Minibinder replacements against a Chloroflexota cupin domain-containing protein

Target sequence: MAEGQRTRTLDREAAPRNSFERSAKHHAELRQRMQTGRVVIEADKQPWEQTRQGLCRHYLCREADTGSVLYQWKVFIHDIRNHSGKHRHQGGLVIYVIEGEGYTEVNDEKFEWEAGDLLLLPITPGGVVHKHYNKRPGQNCKWMAFIYRNYSDAIGYYLEQKENSPDFK

Starting binder: GRRISFEEAYERLAEQMNELLMQAAQLMYRAIMQPMSKEEKRELQQQIQELDVELDFLIMEMRQAMRRR

This is the structural model for those sequences.
Amino acid sequence: MAEGQRTRTLDREAAPRNSFERSAKHHAELRQRMQTGRVVIEADKQPWEQTRQGLCRHYLCREADTGSVLYQWKVFIHDIRNHSGKHRHQGGLVIYVIEGEGYTEVNDEKFEWEAGDLLLLPITPGGVVHKHYNKRPGQNCKWMAFIYRNYSDAIGYYLEQKENSPDFK
Amino acid sequence: GRRISFEEAYERLAEQMNELLMQAAQLMYRAIMQPMSKEEKRELQQQIQELDVELDFLIMEMRQAMRRR
């Protein structure tokens, strides 16, 4: 009764109030993911998000709480209707083009790609300014992007957003 | 032997990491996009986790090189 409700109520209502409790909550969530987490997340069940870089749907993302055991990876689909935003980060980004054709400007150089291509924005300590374009607006253009979180955390990954995607409303 | 500069050491580590990132991405892409049994997905997960271990060693070395710059 009170003891059972108190225990369950405290777990359900308790928000971490300090760094010790935040750490304990974080570790409990990690244990839960290891026991019950999904190996692979089905993409068609994740919501689309409007971001300054464009329209994205996450398979693996600790900030979006996808529940996967592969939480060290950030994996998402980017739907490029016209073009992405323009931003700088330290690279280490792998891209598989799922559908369509486009190009990417990297430090003012242009690199074309199409469905089936594997792209690498290499690890770059000074950062890589880049912007992605759909070559045929009105036609589908999608890719899957992969970032290893332990790399981005270790180097203090920054995100300098220079231009927003027109898909960000 | 020859001493190597911070820039040369960093470039070697970055090249190794870039290769592992691509390998892991290819495994994850297969696991997401191709029909597979639960056991096959578990095996791919193990391969990805082994790549994570190698990446973590290289990340540690990269951080060490950055501190000595």
């Amino acid at each position: 009764m009170a003891e059972g409700q108190r225990t369950r109520t405290l777990d359900r209502e308790a928000a971490p109030r300090n760094s010790f409790e935040r750490s304990a909550k974080h570790h409990a969530e990690l244990r839960q993911r290891m026991q019950t987490g999904r190996v692979v997340i089905e993409a068609d069940k994740q919501p689309w998000e409007q971001t300054r870089q464009g329209l994205c749907r996450h398979y693996l993302c600790r900030e979006a709480d996808t529940g996967s055991v592969l939480y060290q990876w950030k994996v998402f689909i980017h739907d490029i209707r016209n073009h992405s935003g323009k931003h700088r980060h330290q690279g280490g980004l792998v891209i598989y083009v799922i559908e369509g054709e486009g190009y990417t400007e990297v430090n003012d150089e242009k690199f074309e790609w199409e469905a089936g291509d594997l792209l690498l924005l290499p690890i770059t300590p000074g950062g890589v300014v880049h912007k992605h374009y759909n070559k045929r607006p009105g036609q589908n253009c999608k890719w899957m992007a992969f970032i290893y979180r332990n790399y981005s955390d270790a180097i203090g990954y920054y995100l300098e957003q220079k231009e927003n995607s027109p898909d960000f409303k | 032997g020859r001493r190597i500069s911070f820039e040369e050491a960093y470039e070697r580590l970055a090249e190794q990491m870039n290769e592992l990132l691509m390998q892991a991405a290819q495994l994850m892409y297969r696991a997401i996009m191709q029909p597979m049994s639960k056991e096959e997905k578990r095996e791919l997960q193990q391969q990805i986790q082994e790549l994570d271990v190698e990446l973590d060693f290289l990340i540690m070395e990269m951080r060490q090189a950055m501190r000595r710059r």

The site was a largely hydrophobic face of the target's strands, including W73, V94, Y96, M144, F146 and Y148. It was flanked by loops carrying V39, V40, L70 and I123, and by a helix carrying N150 and Y151. The 69-residue binder laid two helices across it, the first making mostly nonpolar contacts and the second adding hydrogen bonds. All structures and outcomes here were computed, and none was confirmed by experiment.

Mutant 1. D52L was a large predicted setback relative to the starting design. Binder D52, on the second helix, had hydrogen-bonded to target W73 and made a backbone hydrogen bond to target Y148. The mutant could not be placed reliably. Leucine's side chain cannot hydrogen-bond, which suggested that this spot needed a polar group.

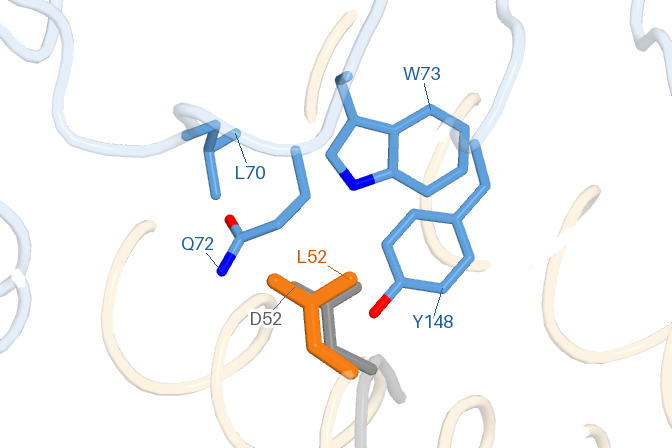
D52L beside target L70, Q72, W73 and Y148, with the old side chain gray, the new one orange and target residues blue. In every panel, a dashed line is a polar contact in that particular model; the discussion ignores those that don't recur across predictions.

Mutant 2. The Y29W, I32V, D52L and I59M variant was predicted to bind far less avidly than the starting design. Binder Y29 and I32 had flanked target M144, while binder I59 had rested against target Y148, N150 and Y151. No dependable complex emerged. D52L had been damaging enough alone, so the other replacements could not be judged.

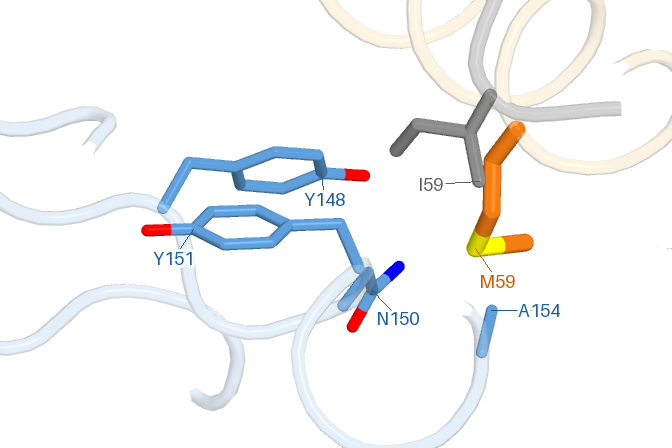
I59M with target Y148, N150, Y151 and A154.

Mutant 3. L21M seemed to help predicted binding and became the current lead. Midway along the first helix, binder L21 had touched target W73, G92 and Y148. Methionine kept W73 and G92 and traded Y148 for I123 and Y151. Its longer, unbranched chain probably reached further into this hydrophobic recess.

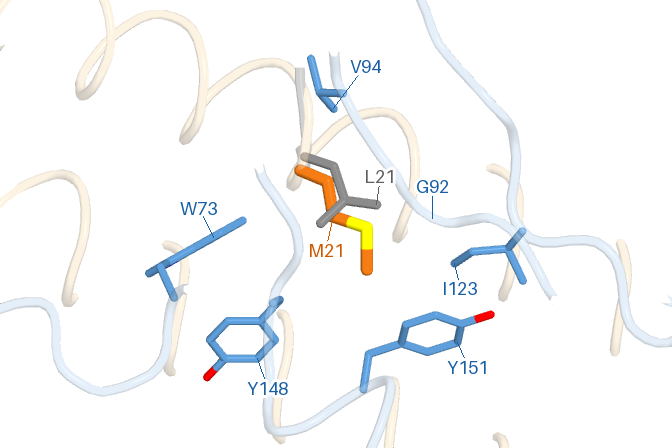
L21M among target W73, G92, I123, Y148 and Y151.

Mutant 4. With the current lead as the baseline, A25S raised predicted affinity and was carried forward. Serine preserved alanine's contacts with target V94 and F146 and added a hydrogen bond to target Y96, with which binder Q26 also gained a backbone hydrogen bond. A small hydroxyl apparently found a partner here without crowding the strands.

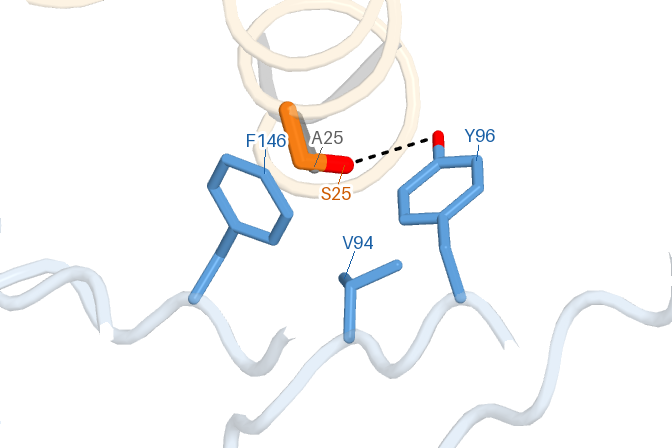
A25S against target V94, Y96 and F146.

Mutant 5. Under Y10F, M21L, S25A and M28I together, the modelled interaction was strongly disfavoured. Binder F10 added target I123 and T124 to its P125 contact. However, binder L21 lost target I123, A25 lost the bond to target Y96, and I28 lost target L70. Undoing both earlier gains probably contributed, although no replacement was isolated.

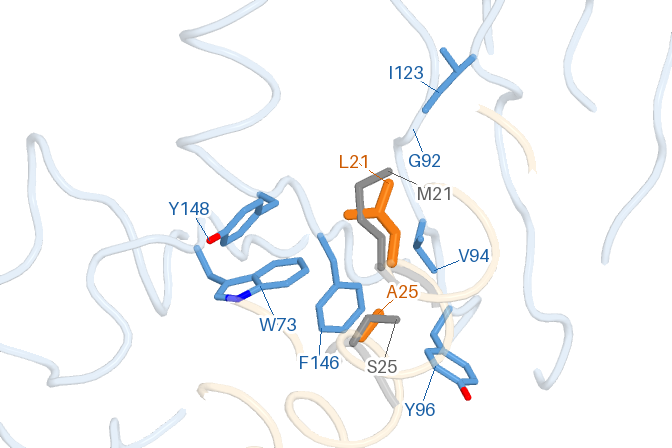
M21L and S25A with target W73, G92, V94, Y96, I123 and F146.

Mutant 6. Y29M amounted to a major predicted setback. Binder Y29, late in the first helix, had lain against target Y96, M144 and F146, and the mutant's position was left uncertain. A flexible methionine was presumably a poor substitute for a flat ring among these aromatic neighbours.

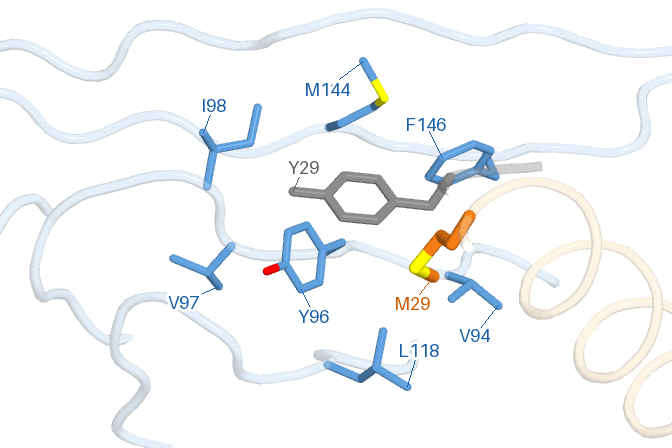
Y29M near target Y96, I98, M144 and F146.

Mutant 7. The Y29F variant was predicted to bind less avidly than the current lead. Phenylalanine retained target Y96, M144 and F146, fitting the idea that a ring held this spot. Elsewhere, binder M17 lost target Y151 while other contacts formed. The tyrosine hydroxyl seemed to matter, but the contacts did not show why.

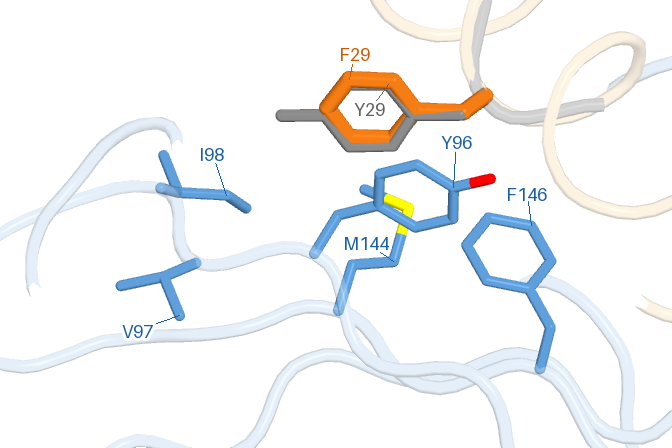
Y29F facing target Y96, M144 and F146.

Mutant 8. K41E appeared to hurt predicted binding badly. Binder K41, early in the second helix, had leaned on target V39, and the mutant had no trustworthy placement. Glutamate shortens the nonpolar stem and reverses the charge, but that modest contact hardly explained so large a drop.

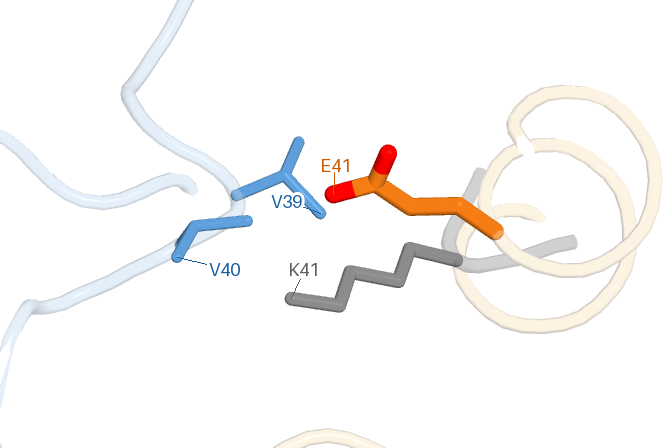
K41E beside target V39 and V40.

Mutant 9. Q26W kept predicted affinity at about the current lead's level and was not retained. The backbone hydrogen bond to target Y96 persisted, and tryptophan also settled against that residue. This first-helix position evidently had room for bulk but gained little from it.

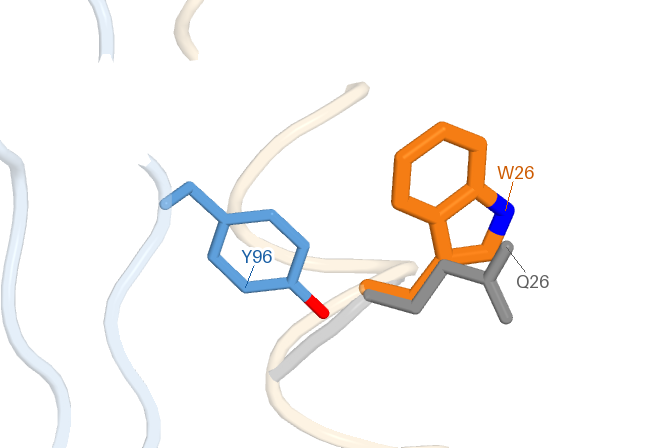
Q26W next to target Y96.

Mutant 10. With M21Y, the computed interaction was heavily disfavoured. Binder M21 had fitted among target W73, G92 and I123, whereas the mutant found no convincing arrangement. A recess that accepted leucine and methionine was probably too tight for a rigid, hydroxyl-tipped ring.

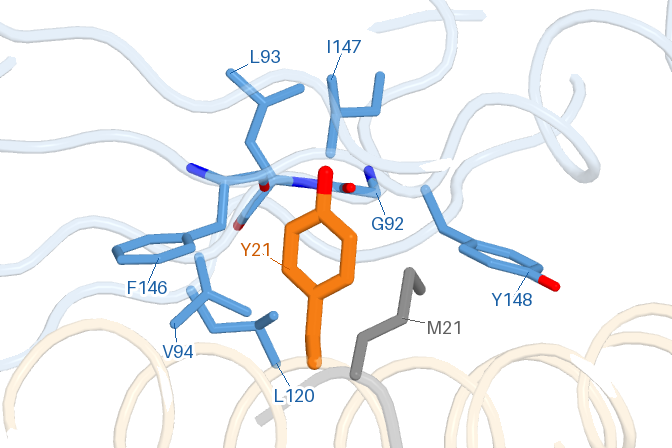
M21Y, overlaid on the earlier design's pose, with target G92, V94, L120, F146 and Y148.

Mutant 11. D56S came out as a large predicted setback. On the second helix, binder D56 had hydrogen-bonded to target Y148 and N150. Serine lost those bonds and only grazed Y148. Although polar, it was probably too short to stand in for the carboxylate.

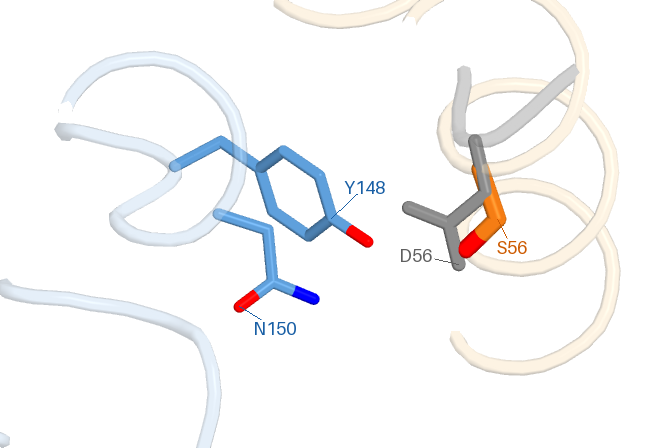
D56S with target Y148 and N150.

Mutant 12. The S25F, M28W, I32V and R63V variant was expected to bind far less avidly than the current lead. Binder S25 and M28 had sat against target F146, I32 against target V40, Y59 and M144, and R63 against target A154. No reliable complex was obtained. Large rings at 25 and 28 may have crowded the strands, though the replacements could not be separated.

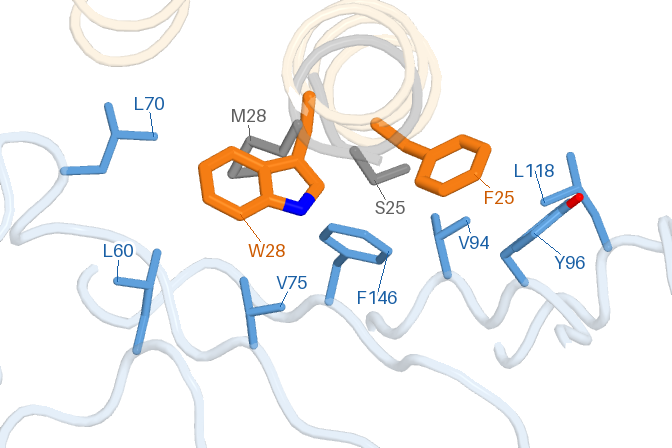
M28W and S25F near target L70, V75, V94, Y96 and F146.

Mutant 13. M21E, M22N, Y29R and D52H together seemed to hurt predicted binding severely. Binder M21, M22 and Y29 had covered hydrophobic surface including target W73, V94, L120 and F146, while binder D52 had bonded to W73. The mutant could not be positioned with confidence. Burying charged and polar groups was a plausible cause, but no single replacement could be blamed.

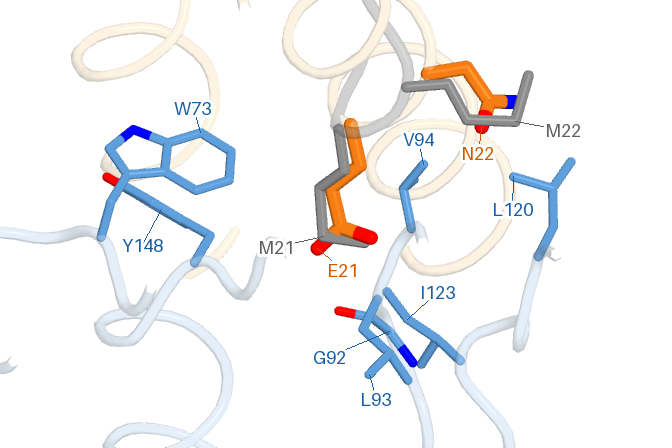
M21E and M22N among target W73, G92, V94, L120 and I123.

Mutant 14. Against the current lead, I32D sharply lowered predicted affinity. Near the end of the first helix, binder I32 had nestled among target V40, Y59 and M144. The mutant's placement was unresolved, probably because a carboxylate is costly to bury in such a nonpolar pocket.

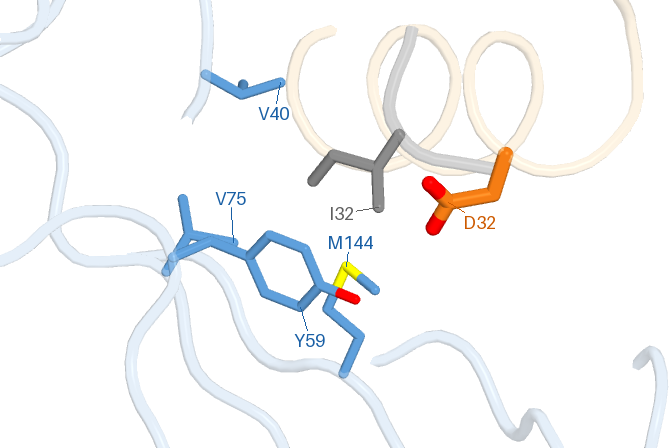
I32D, overlaid on the earlier design's pose, with target V40, Y59, V75 and M144.

Mutant 15. Under Y10F, N18E, I32F and D52N, the modelled interaction was favoured, and this became the current lead. Binder F32 kept isoleucine's partners and also reached target L60 and V75, while binder F10 spread over target I123, T124 and P125. Binder E18 lost target P122 but kept the hydrogen bond to the target I123 backbone, and binder N52 preserved aspartate's bonds. Elsewhere, binder Q49 bonded to target Q72 and the V69 backbone, while binder S25 and Q26 lost their bonds to target Y96. Fuller hydrophobic packing may have helped, but the credit belonged to the set.

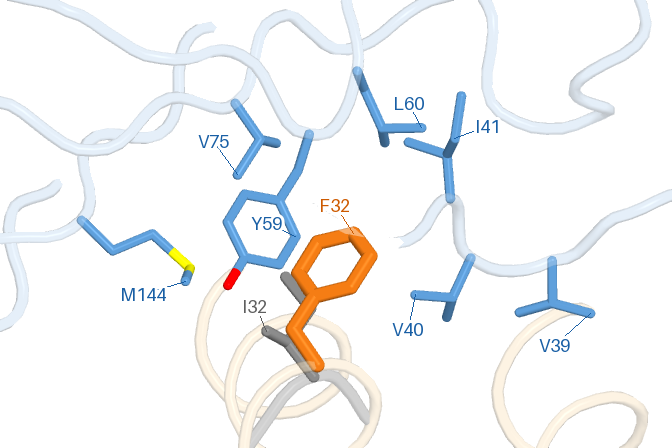
I32F among target V40, Y59, L60, V75 and M144.

Mutant 16. K38L was a neutral change in the prediction and was not kept. Binder K38, near the start of the second helix, had made no lasting target contact, and leucine merely brushed target V39. The position was probably too peripheral to matter.

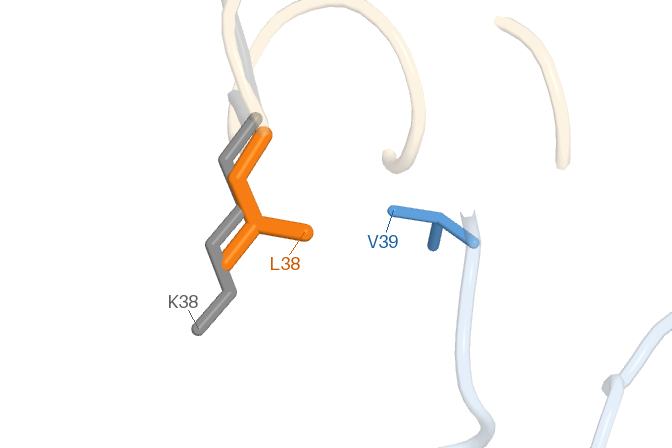
K38L near target V39.

Mutant 17. The S25A variant was predicted to bind about as well as the current lead, so serine stayed. Both side chains touched target V94 and F146. Serine's bond to target Y96 had already disappeared in mutant 15, which may explain why its earlier advantage had gone.

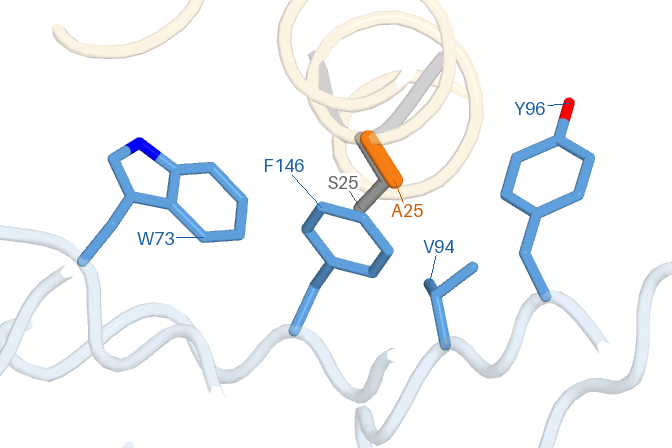
S25A with target W73, V94, Y96 and F146.

Mutant 18. A31V seemed neutral for predicted binding and was not adopted. At the end of the first helix, alanine had skimmed target V40, and valine skimmed target V39 instead. Contacts elsewhere were both gained and lost, and the added bulk apparently filled no useful space.

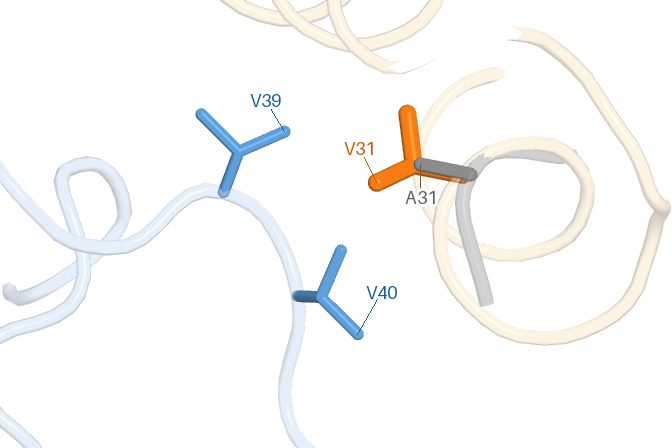
A31V beside target V39 and V40.

The best design overall was mutant 15, which carried Y10F, N18E, L21M, A25S, I32F and D52N. It had a confidently modelled interface and was predicted to bind far better than the starting design.

Final binder: GRRISFEEAFERLAEQMEELMMQASQLMYRAFMQPMSKEEKRELQQQIQELNVELDFLIMEMRQAMRRR

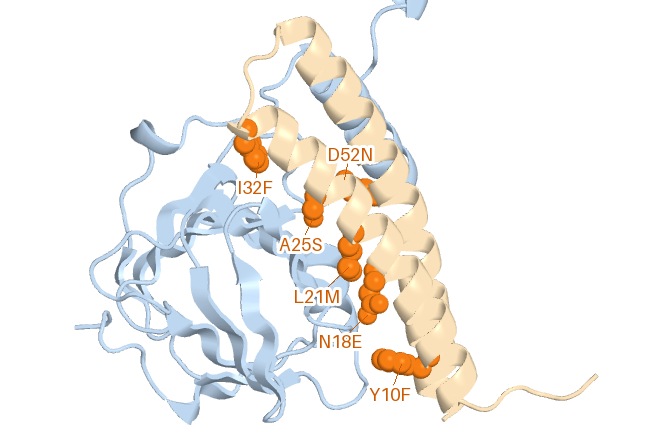
The whole final complex, with the target pale blue, the binder pale orange and side chains that differ from the start as orange spheres.

The predictions favoured a hydrophobic first helix across the target's strands. Binder position 21 did best with flexible methionine near target W73 and I123, and position 29 with tyrosine against target Y96, M144 and F146. Position 25 suited a small residue, with serine ahead only when it bonded to target Y96. Position 32 needed a nonpolar side chain, and phenylalanine filled its pocket more fully, although it was tested only alongside other replacements.

On the binder's second helix, the predictions favoured aspartate or asparagine at 52 for bonding to target W73, aspartate at 56 for target Y148 and N150, and lysine over glutamate at 41. Binder positions 26, 31 and 38 tolerated the replacements tried without benefit. The changes to avoid, as modelled, were tyrosine at 21, giving up tyrosine at 29, an acid at 32 or 41, leucine at 52 and serine at 56.